# Shaping a nanobody interface against a DUF3024 protein

The target was a DUF3024 domain-containing protein from Bacteroidota. Its binding site combined a small hydrophobic patch, charged strand residues, and helix ends and loops with exposed backbone.

Target sequence: MALEFENEIEIIEVMEGYLINSRPPEEVRNQVDINYKIESQSIIIFEIRPVWDNPSEKMEYNVAKATFVKTENKWKVYWFKSDMKWHTYKPNEKVNNLKEFVKIIEEDKYNCFRG

Starting nanobody: EVQLLESGGGEVQPGGSLRLSCAASGFTLIVYKVSWYRQAPGKQREWVSHINYNGKANYAESVKGRFTISRDNAKNTLYLQMSSLRAEDTAVYYCARPGPNGPEGKPVWGQGTLVTVKP

In silico complex, binder last:
Amino acid sequence: MALEFENEIEIIEVMEGYLINSRPPEEVRNQVDINYKIESQSIIIFEIRPVWDNPSEKMEYNVAKATFVKTENKWKVYWFKSDMKWHTYKPNEKVNNLKEFVKIIEEDKYNCFRG
Amino acid sequence: EVQLLESGGGEVQPGGSLRLSCAASGFTLIVYKVSWYRQAPGKQREWVSHINYNGKANYAESVKGRFTISRDNAKNTLYLQMSSLRAEDTAVYYCARPGPNGPEGKPVWGQGTLVTVKP
């Protein structure tokens, strides 16, 4: 199920602002970068790093996910653990908007979103 | 080999200041979100502060306004300037680098430096 057009514009504005504020300096982006993607009802933040044995190839590493829950008009927050699965972000399981989501990711008070 | 080495700990009076250093070797500091943690006797280790890729700092509420984290990329060193120290700041302070990408690798911890604030 795709997000609605009006929600998509707001999503892009918030997430592009997050990238502007959070990307590493341009000169190190070949070693680490961040981006986001929209998948169905979810916004996924990930890191981009070179593959160790093939540095011309990049690897995406999931960091955080926000999934829109239409019935509640809220976003459920997840983090990606070493078991390679999404887990509910217990300190703040739901947020009202994506600005709250990106603030949680940037502050990372419980060290869940560190790559 | 990847290593973190903390220094700068010691004894201080309440209200005093200390500057902690964390020298990193074997990796480039800015490529990771390296953080300060502390552990008081008998307590769980707690996060203190980190500095993001772009240089923005975040702090635990208990130290906000009193501690300042910084990074010197040329020296590959992370700092924690501690001011207005209190007895509850007594702890072993550690810097830590998160594990590598993929299945969560083990984070790299320094051996720690002791800060004692006299009661």
């Amino acid at each position: 199920m795709a997000l609605e057009f009006e929600n998509e514009i707001e999503i892009i504005e918030v997430m592009e602002g997050y990238l502007i504020n959070s990307r590493p300096p341009e000169e190190v982006r070949n070693q680490v970068d961040i981006n986001y993607k929209i998948e169905s009802q979810s916004i996924i933040i990930f890191e981009i790093r070179p593959v160790w044995d093939n540095p011309s190839e990049k690897m995406e590493y999931n960091v955080a996910k926000a999934t829109f829950v239409k019935t509640e008009n809220k976003w459920k927050v997840y983090w990606f653990k070493s078991d390679m699965k999404w887990h509910t972000y217990k300190p703040n399981e739901k947020v009202n908007n994506l600005k709250e989501f990106v603030k949680i990711i940037e502050e990372d008070k419980y060290n869940c979103f560190r790559g | 080999e990847v290593q973190l080495l903390e220094s700068g700990g010691g004894e201080v009076q309440p209200g005093g200041s200390l500057r902690l250093s964390c020298a990193a070797s074997g990796f480039t500091l800015i490529v990771y979100k390296v953080s300060w943690y502390r552990q008081a006797p008998g307590k769980q280790r707690e996060w203190v502060s980190h500095i993001n890729y772009n240089g923005k700092a975040n702090y635990a509420e208990s130290v906000k306004g009193r501690f300042t984290i910084s990074r010197d990329n040329a020296k590959n060193t992370l700092y924690l300037q501690m001011s207005s120290l209190r007895a509850e700041d007594t702890a072993v302070y550690y810097c830590a680098r998160p594990g590598p990408n993929g299945p969560e690798g083990k984070p790299v911890w320094g051996q720690g430096t002791l800060v004692t604030v006299k009661p």

Numbering runs sequentially along each chain, without an antibody scheme, and all mutations were in the binder. Every effect on binding was estimated from computed structures, and none was tested experimentally.

## CDR3 and the target's strands and tail

The first mutant changed N to T at position 101, which lay against target Y61. Computed binding held level, so the parent sequence, meaning the best design so far, stayed. Threonine kept the same contact.

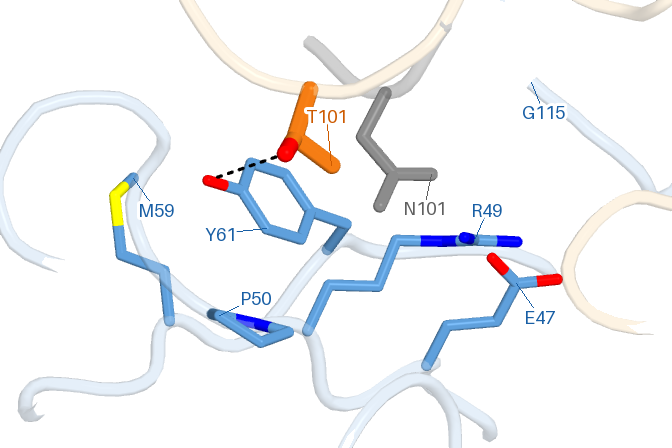
N to T at position 101 (old side chain gray, new orange), with target residues including Y61 in blue. Each close-up shows one of several predicted models, with close polar atoms joined by dashes; the text goes by what most predictions agree on, which may be fewer bonds.

Next came P to E at position 98, where proline rested on target R114. The modelled interaction got stronger, and E98 entered the parent sequence. Both it and binder K33 gained hydrogen bonds to target N111, suggesting a better-connected polar network.

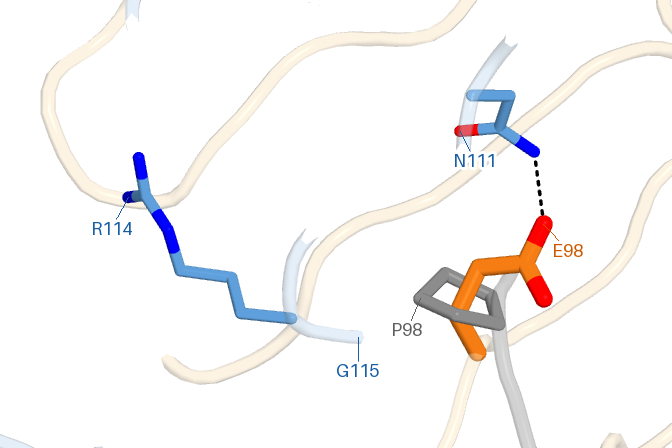
P to E at position 98, with target N111, R114 and G115.

Binder N101 now lay against target F80 and K81 and bonded to the backbone of N62 and F80. Changing N to E at position 101 made no appreciable difference to the score and was not kept. Glutamate found no lasting partner, so those contacts seemed dispensable or replaceable.

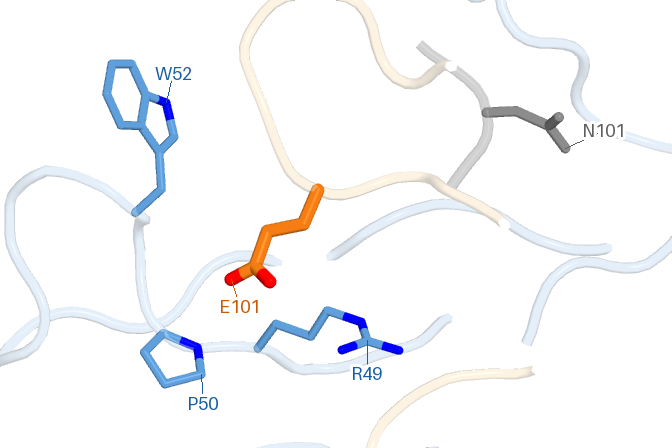
N to E at position 101, with the old binder overlaid on the new pose near target R49, P50 and W52.

P to G at position 100 removed a ring lying against target R49 and Y61. Computed binding went down, and proline stayed. Glycine only grazed target R114, probably sacrificing packing and loop rigidity.

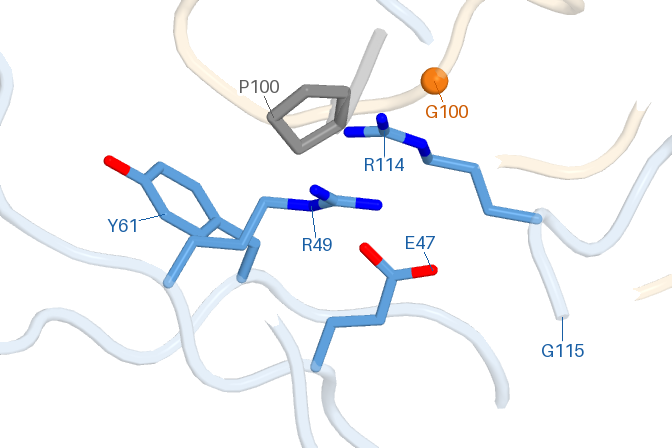
P to G at position 100, with target R49, Y61 and R114.

G to H at position 99 added a side chain where glycine had brushed target G115. The modelled interaction was essentially unchanged, and glycine stayed. Histidine reached target R49 and Y61, but binder N101 lost a backbone bond, perhaps offsetting the gain.

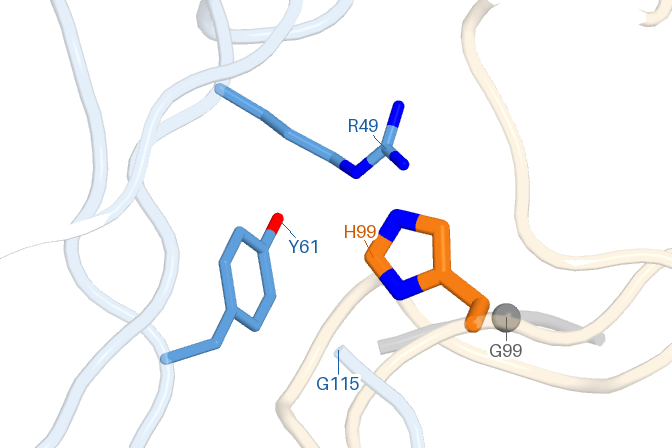
G to H at position 99, with target R49, Y61 and G115.

## CDR1, CDR2 and the middle of the site

One mutant combined S to H at position 35, Y to Q at position 53 and G to Y at position 99. The serine and glycine had only skimmed target N111 and G115, respectively, whereas Y53 nestled against target P24, V32 and I34 and hydrogen-bonded to E47 and R114. Far inferior by the score, the mutant was dropped. Glutamine retained only P24 and R114, and binder K33 and Y37 lost their bonds to target N111. Either loss could have mattered.

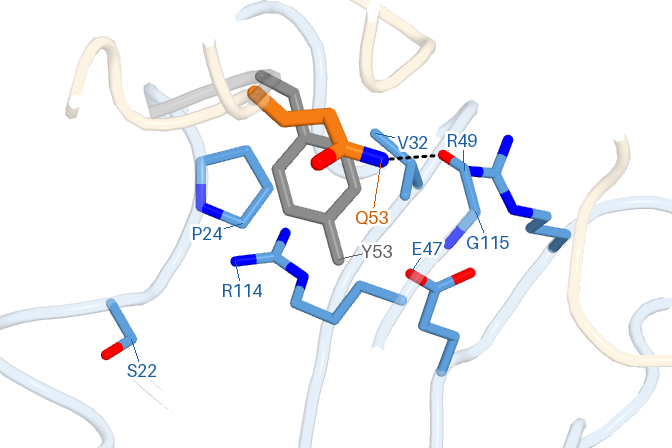
Y to Q at position 53, with target P24, V32, E47 and R114.

Y to H at position 53 altered that same well-connected tyrosine alone. Predicted binding hardly moved, and tyrosine stayed. Histidine kept target P24 and V32 without the hydrogen bonds, suggesting that ring packing was the important part.

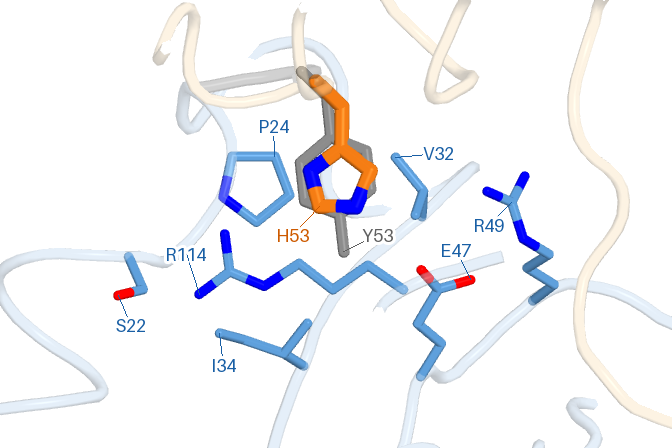
Y to H at position 53, with target P24, V32, I34 and E47.

K to R at position 33 replaced a lysine that formed a salt bridge with target D108 and bonded to N111 and the F113 backbone. The mutant was about even by the score and was not adopted. Arginine reproduced all these interactions, as might be expected of another long, positive side chain.

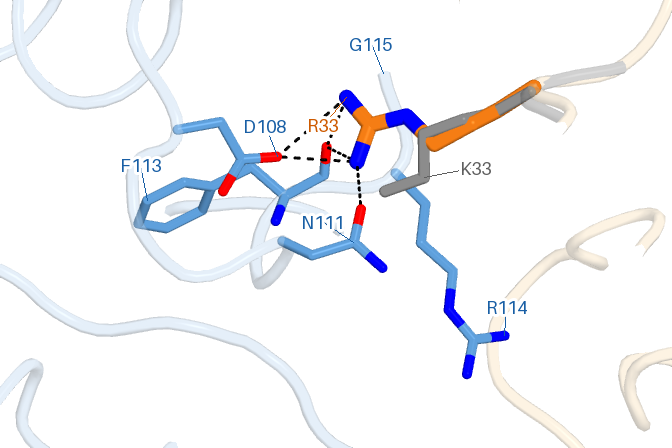
K to R at position 33, with target D108, N111 and F113.

Y to D at position 32, G to A at position 99 and N to F at position 101 came together. Tyrosine had leaned on target R49, glycine had brushed G115, and asparagine had engaged N62, F80 and K81. The modelled interaction got weaker, so none was kept. Aspartate paired with target R49 and phenylalanine covered F80 through S82, but binder E98 lost its bond to target N111. The new contacts apparently did not repay the losses.

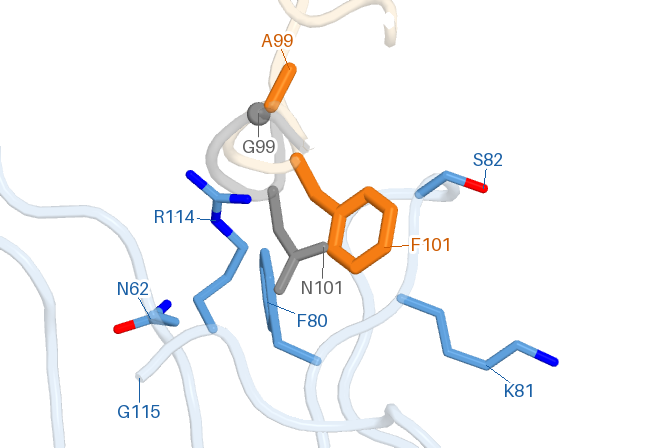
N to F at position 101 and G to A at position 99, with target F80, K81, S82 and R114.

Y to G at position 53 removed the ring from the target's P24, V32 and I34 patch. Computed binding went down sharply, and tyrosine stayed. Glycine made only glancing contact with target P25. Given that histidine was tolerated, the likely cause was an unfilled hydrophobic patch.

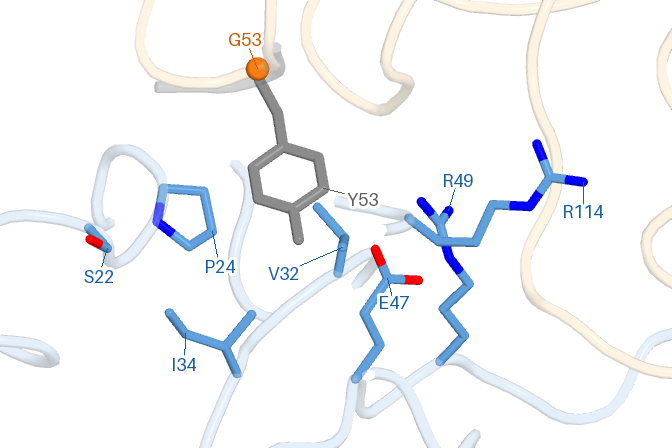
Y to G at position 53, with target P24, V32 and I34.

Another mutant carried Y to D at position 32, K to S at position 33 and Y to S at position 53. The originals had engaged target R49, the loop around N111 and the hydrophobic patch, respectively. The set was predicted to impair binding severely and was discarded. Aspartate again paired with R49, but both serines scarcely reached the target, presumably being too short.

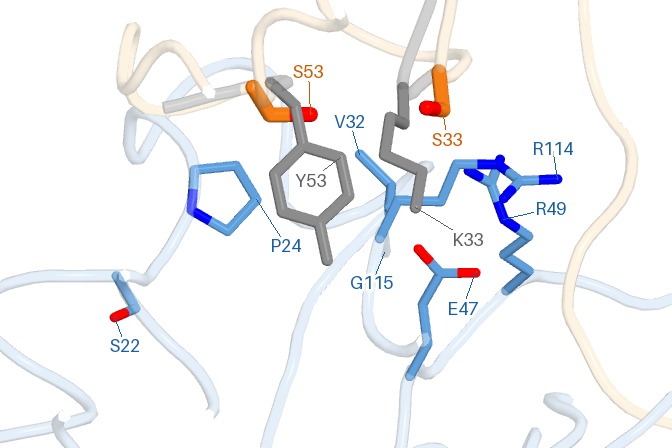
Y to S at position 53 and K to S at position 33, with target P24, V32, R49 and R114.

V to L at position 31 lengthened a residue that touched target V28, Q31 and V32 and bonded through its backbone to R49. This mutant was superior by the score and became the parent sequence. Leucine had the same partners, so the contacts alone did not explain the gain, though a snugger fit was plausible.

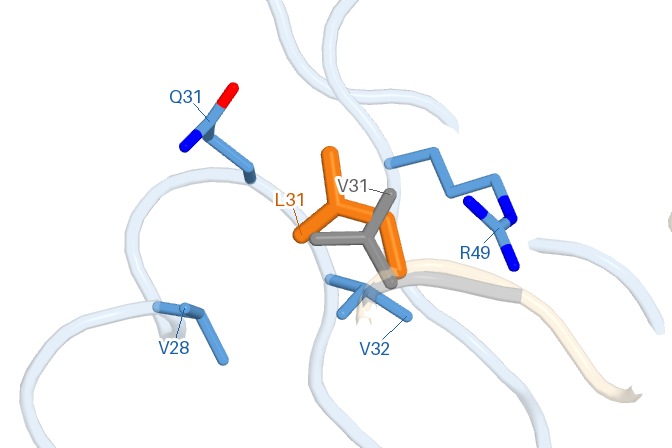
V to L at position 31, with target V28, Q31, V32 and R49.

## CDR2 and the helix ends

Y to R at position 53, N to H at position 54 and G to A at position 99 followed. Tyrosine had covered the hydrophobic patch and bonded to target E47, asparagine had bonded to the N21 and S22 backbone, and glycine had grazed R114. The modelled interaction got much weaker, and the parent sequence stood. Arginine formed a salt bridge with target E47 but sat near the positive R49, while binder L31 and Y32 lost their hold on R49. Repulsion may have contributed.

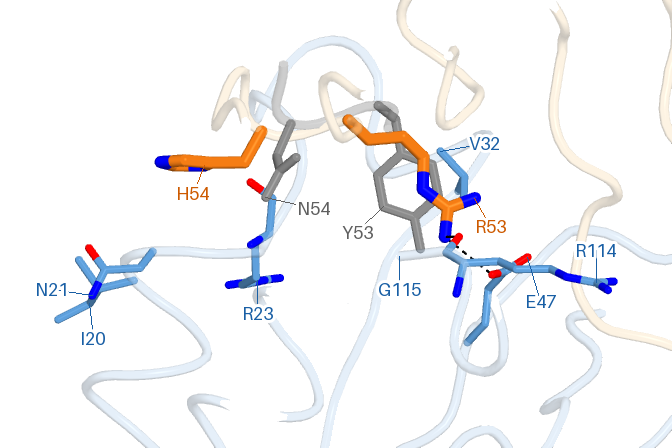
Y to R at position 53 and N to H at position 54, with target N21, R23, V32 and E47.

N to S at position 54 shortened the residue bonded to the target's N21 and S22 backbone. It was predicted to impair binding and was dropped. Serine still touched S22 but made neither bond, probably for lack of reach.

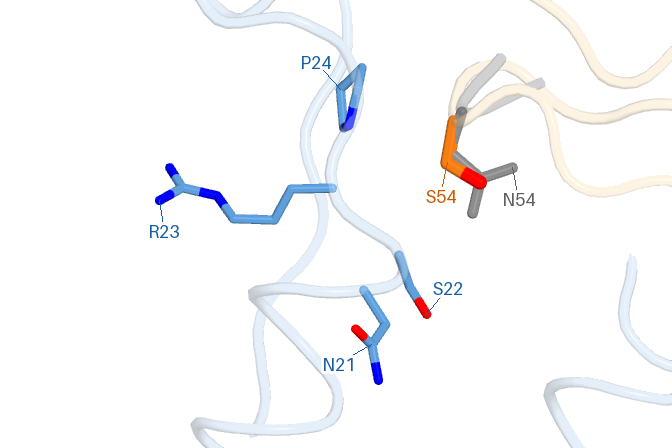
N to S at position 54, with target N21 and S22.

The next mutant joined N to K at position 52, K to R at position 56 and P to T at position 100. Asparagine had no stable partner, lysine lay against target E106, and proline against Y61. Computed binding went up, and all three entered the parent sequence. Binder K52 bonded to the backbone of target I105 and E106, and R56 to that of E106. Binder T100 rested on target R49 and bonded through its own backbone to R114. Positive donors generally suit the exposed carbonyls at a helix end, but no mutation could be credited individually.

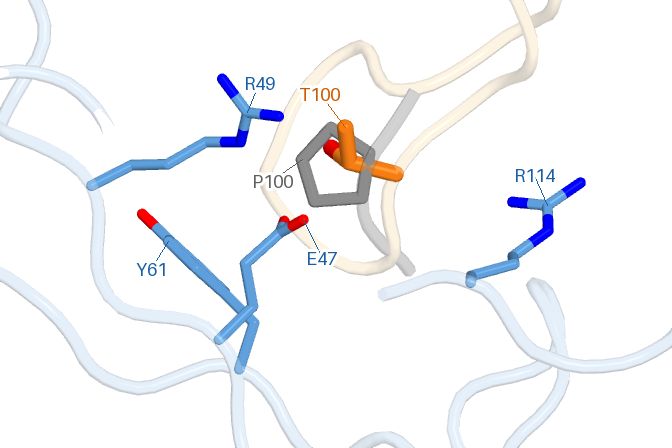
P to T at position 100, with target R49, Y61 and R114.

N to D at position 54 exchanged the amide bonded to the target's N21 backbone for a carboxylate. The result was inferior by the score, so asparagine stayed. Aspartate touched target S22 without that bond, and binder K52 and R56 lost their bonds to target E106. As with serine, a suitably placed donor appeared to be missing.

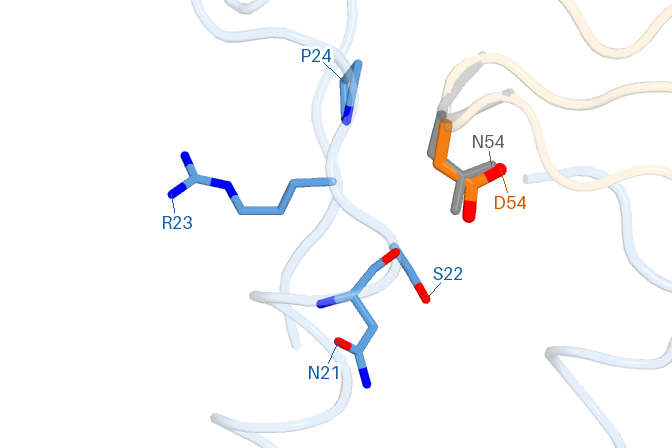
N to D at position 54, with target N21 and S22.

## CDR3 near target R114 and CDR2 near target E106

T to R at position 100, G to W at position 102 and G to Q at position 105 were tried together. Threonine had engaged target R49 and R114, while the glycines had skimmed Y61 and R114. Computed binding fell steeply, and the set was dropped. Arginine paired with target E47 but approached R49, tryptophan covered Y61, F80 and M84, and glutamine found no stable partner. Binder K33 and Y37 lost bonds to the target's tail, suggesting that the added bulk or charge disturbed the fit.

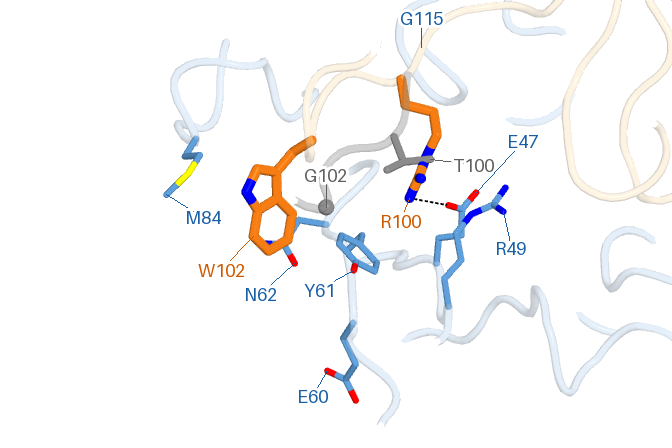
T to R at position 100 and G to W at position 102, with target E47, R49, Y61 and M84.

G to Y at position 99, now alone, replaced a glycine that grazed target R114. The modelled interaction weakened, so glycine stayed. Tyrosine reached target S82 and R114, but binder T100 and K52 each lost a hydrogen bond, perhaps because the ring shifted the binder.

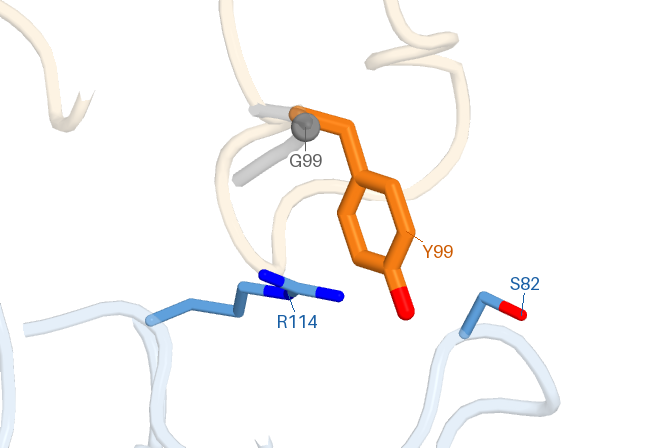
G to Y at position 99, with target S82 and R114.

R to Y at position 56 replaced an arginine that lay against target E106 and bonded to its backbone. Predicted binding stayed about level, and arginine was retained. Tyrosine covered target E106 and E107, possibly compensating for the lost hydrogen bonding.

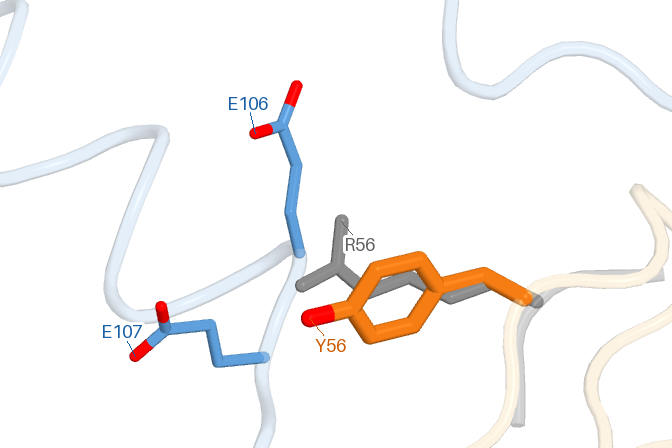
R to Y at position 56, with target E106 and E107.

## The whole interface

The best design carried L31, K52, R56, E98 and T100, which together were predicted to improve binding greatly over the start.

Final nanobody: EVQLLESGGGEVQPGGSLRLSCAASGFTLILYKVSWYRQAPGKQREWVSHIKYNGRANYAESVKGRFTISRDNAKNTLYLQMSSLRAEDTAVYYCAREGTNGPEGKPVWGQGTLVTVKP

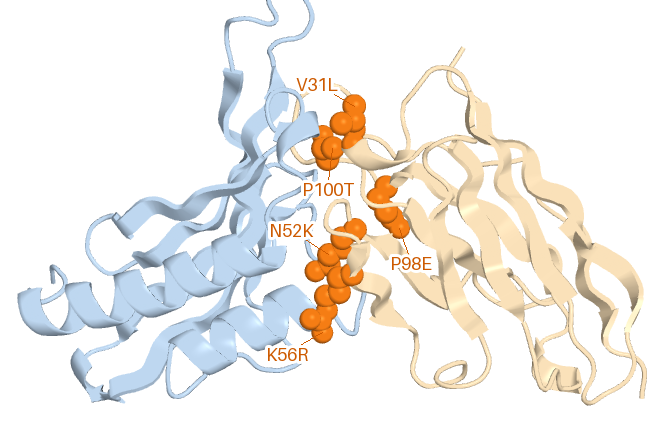
The final complex, with the target pale blue, the binder pale orange and the mutated side chains as orange spheres.

The predictions favored a ring at binder position 53 against target P24 and V32, with leucine at 31 covering neighboring V28. At the target's tail, they favored a long positive residue at 33 for D108 and glutamate at 98 for N111. At the helix ends, they favored asparagine at 54 and the set of lysine at 52 and arginine at 56, which was tested only alongside threonine at 100. Positions 56 and 101 tolerated alternatives.

The changes to avoid were glycine at 53 or 100, serine or aspartate at 54, and tyrosine at 99, although histidine was tolerated there. Combinations placing arginine between target E47 and R49 were also disfavored, and new salt bridges did not rescue predicted binding when the bonds around target N111 and F113 were disrupted.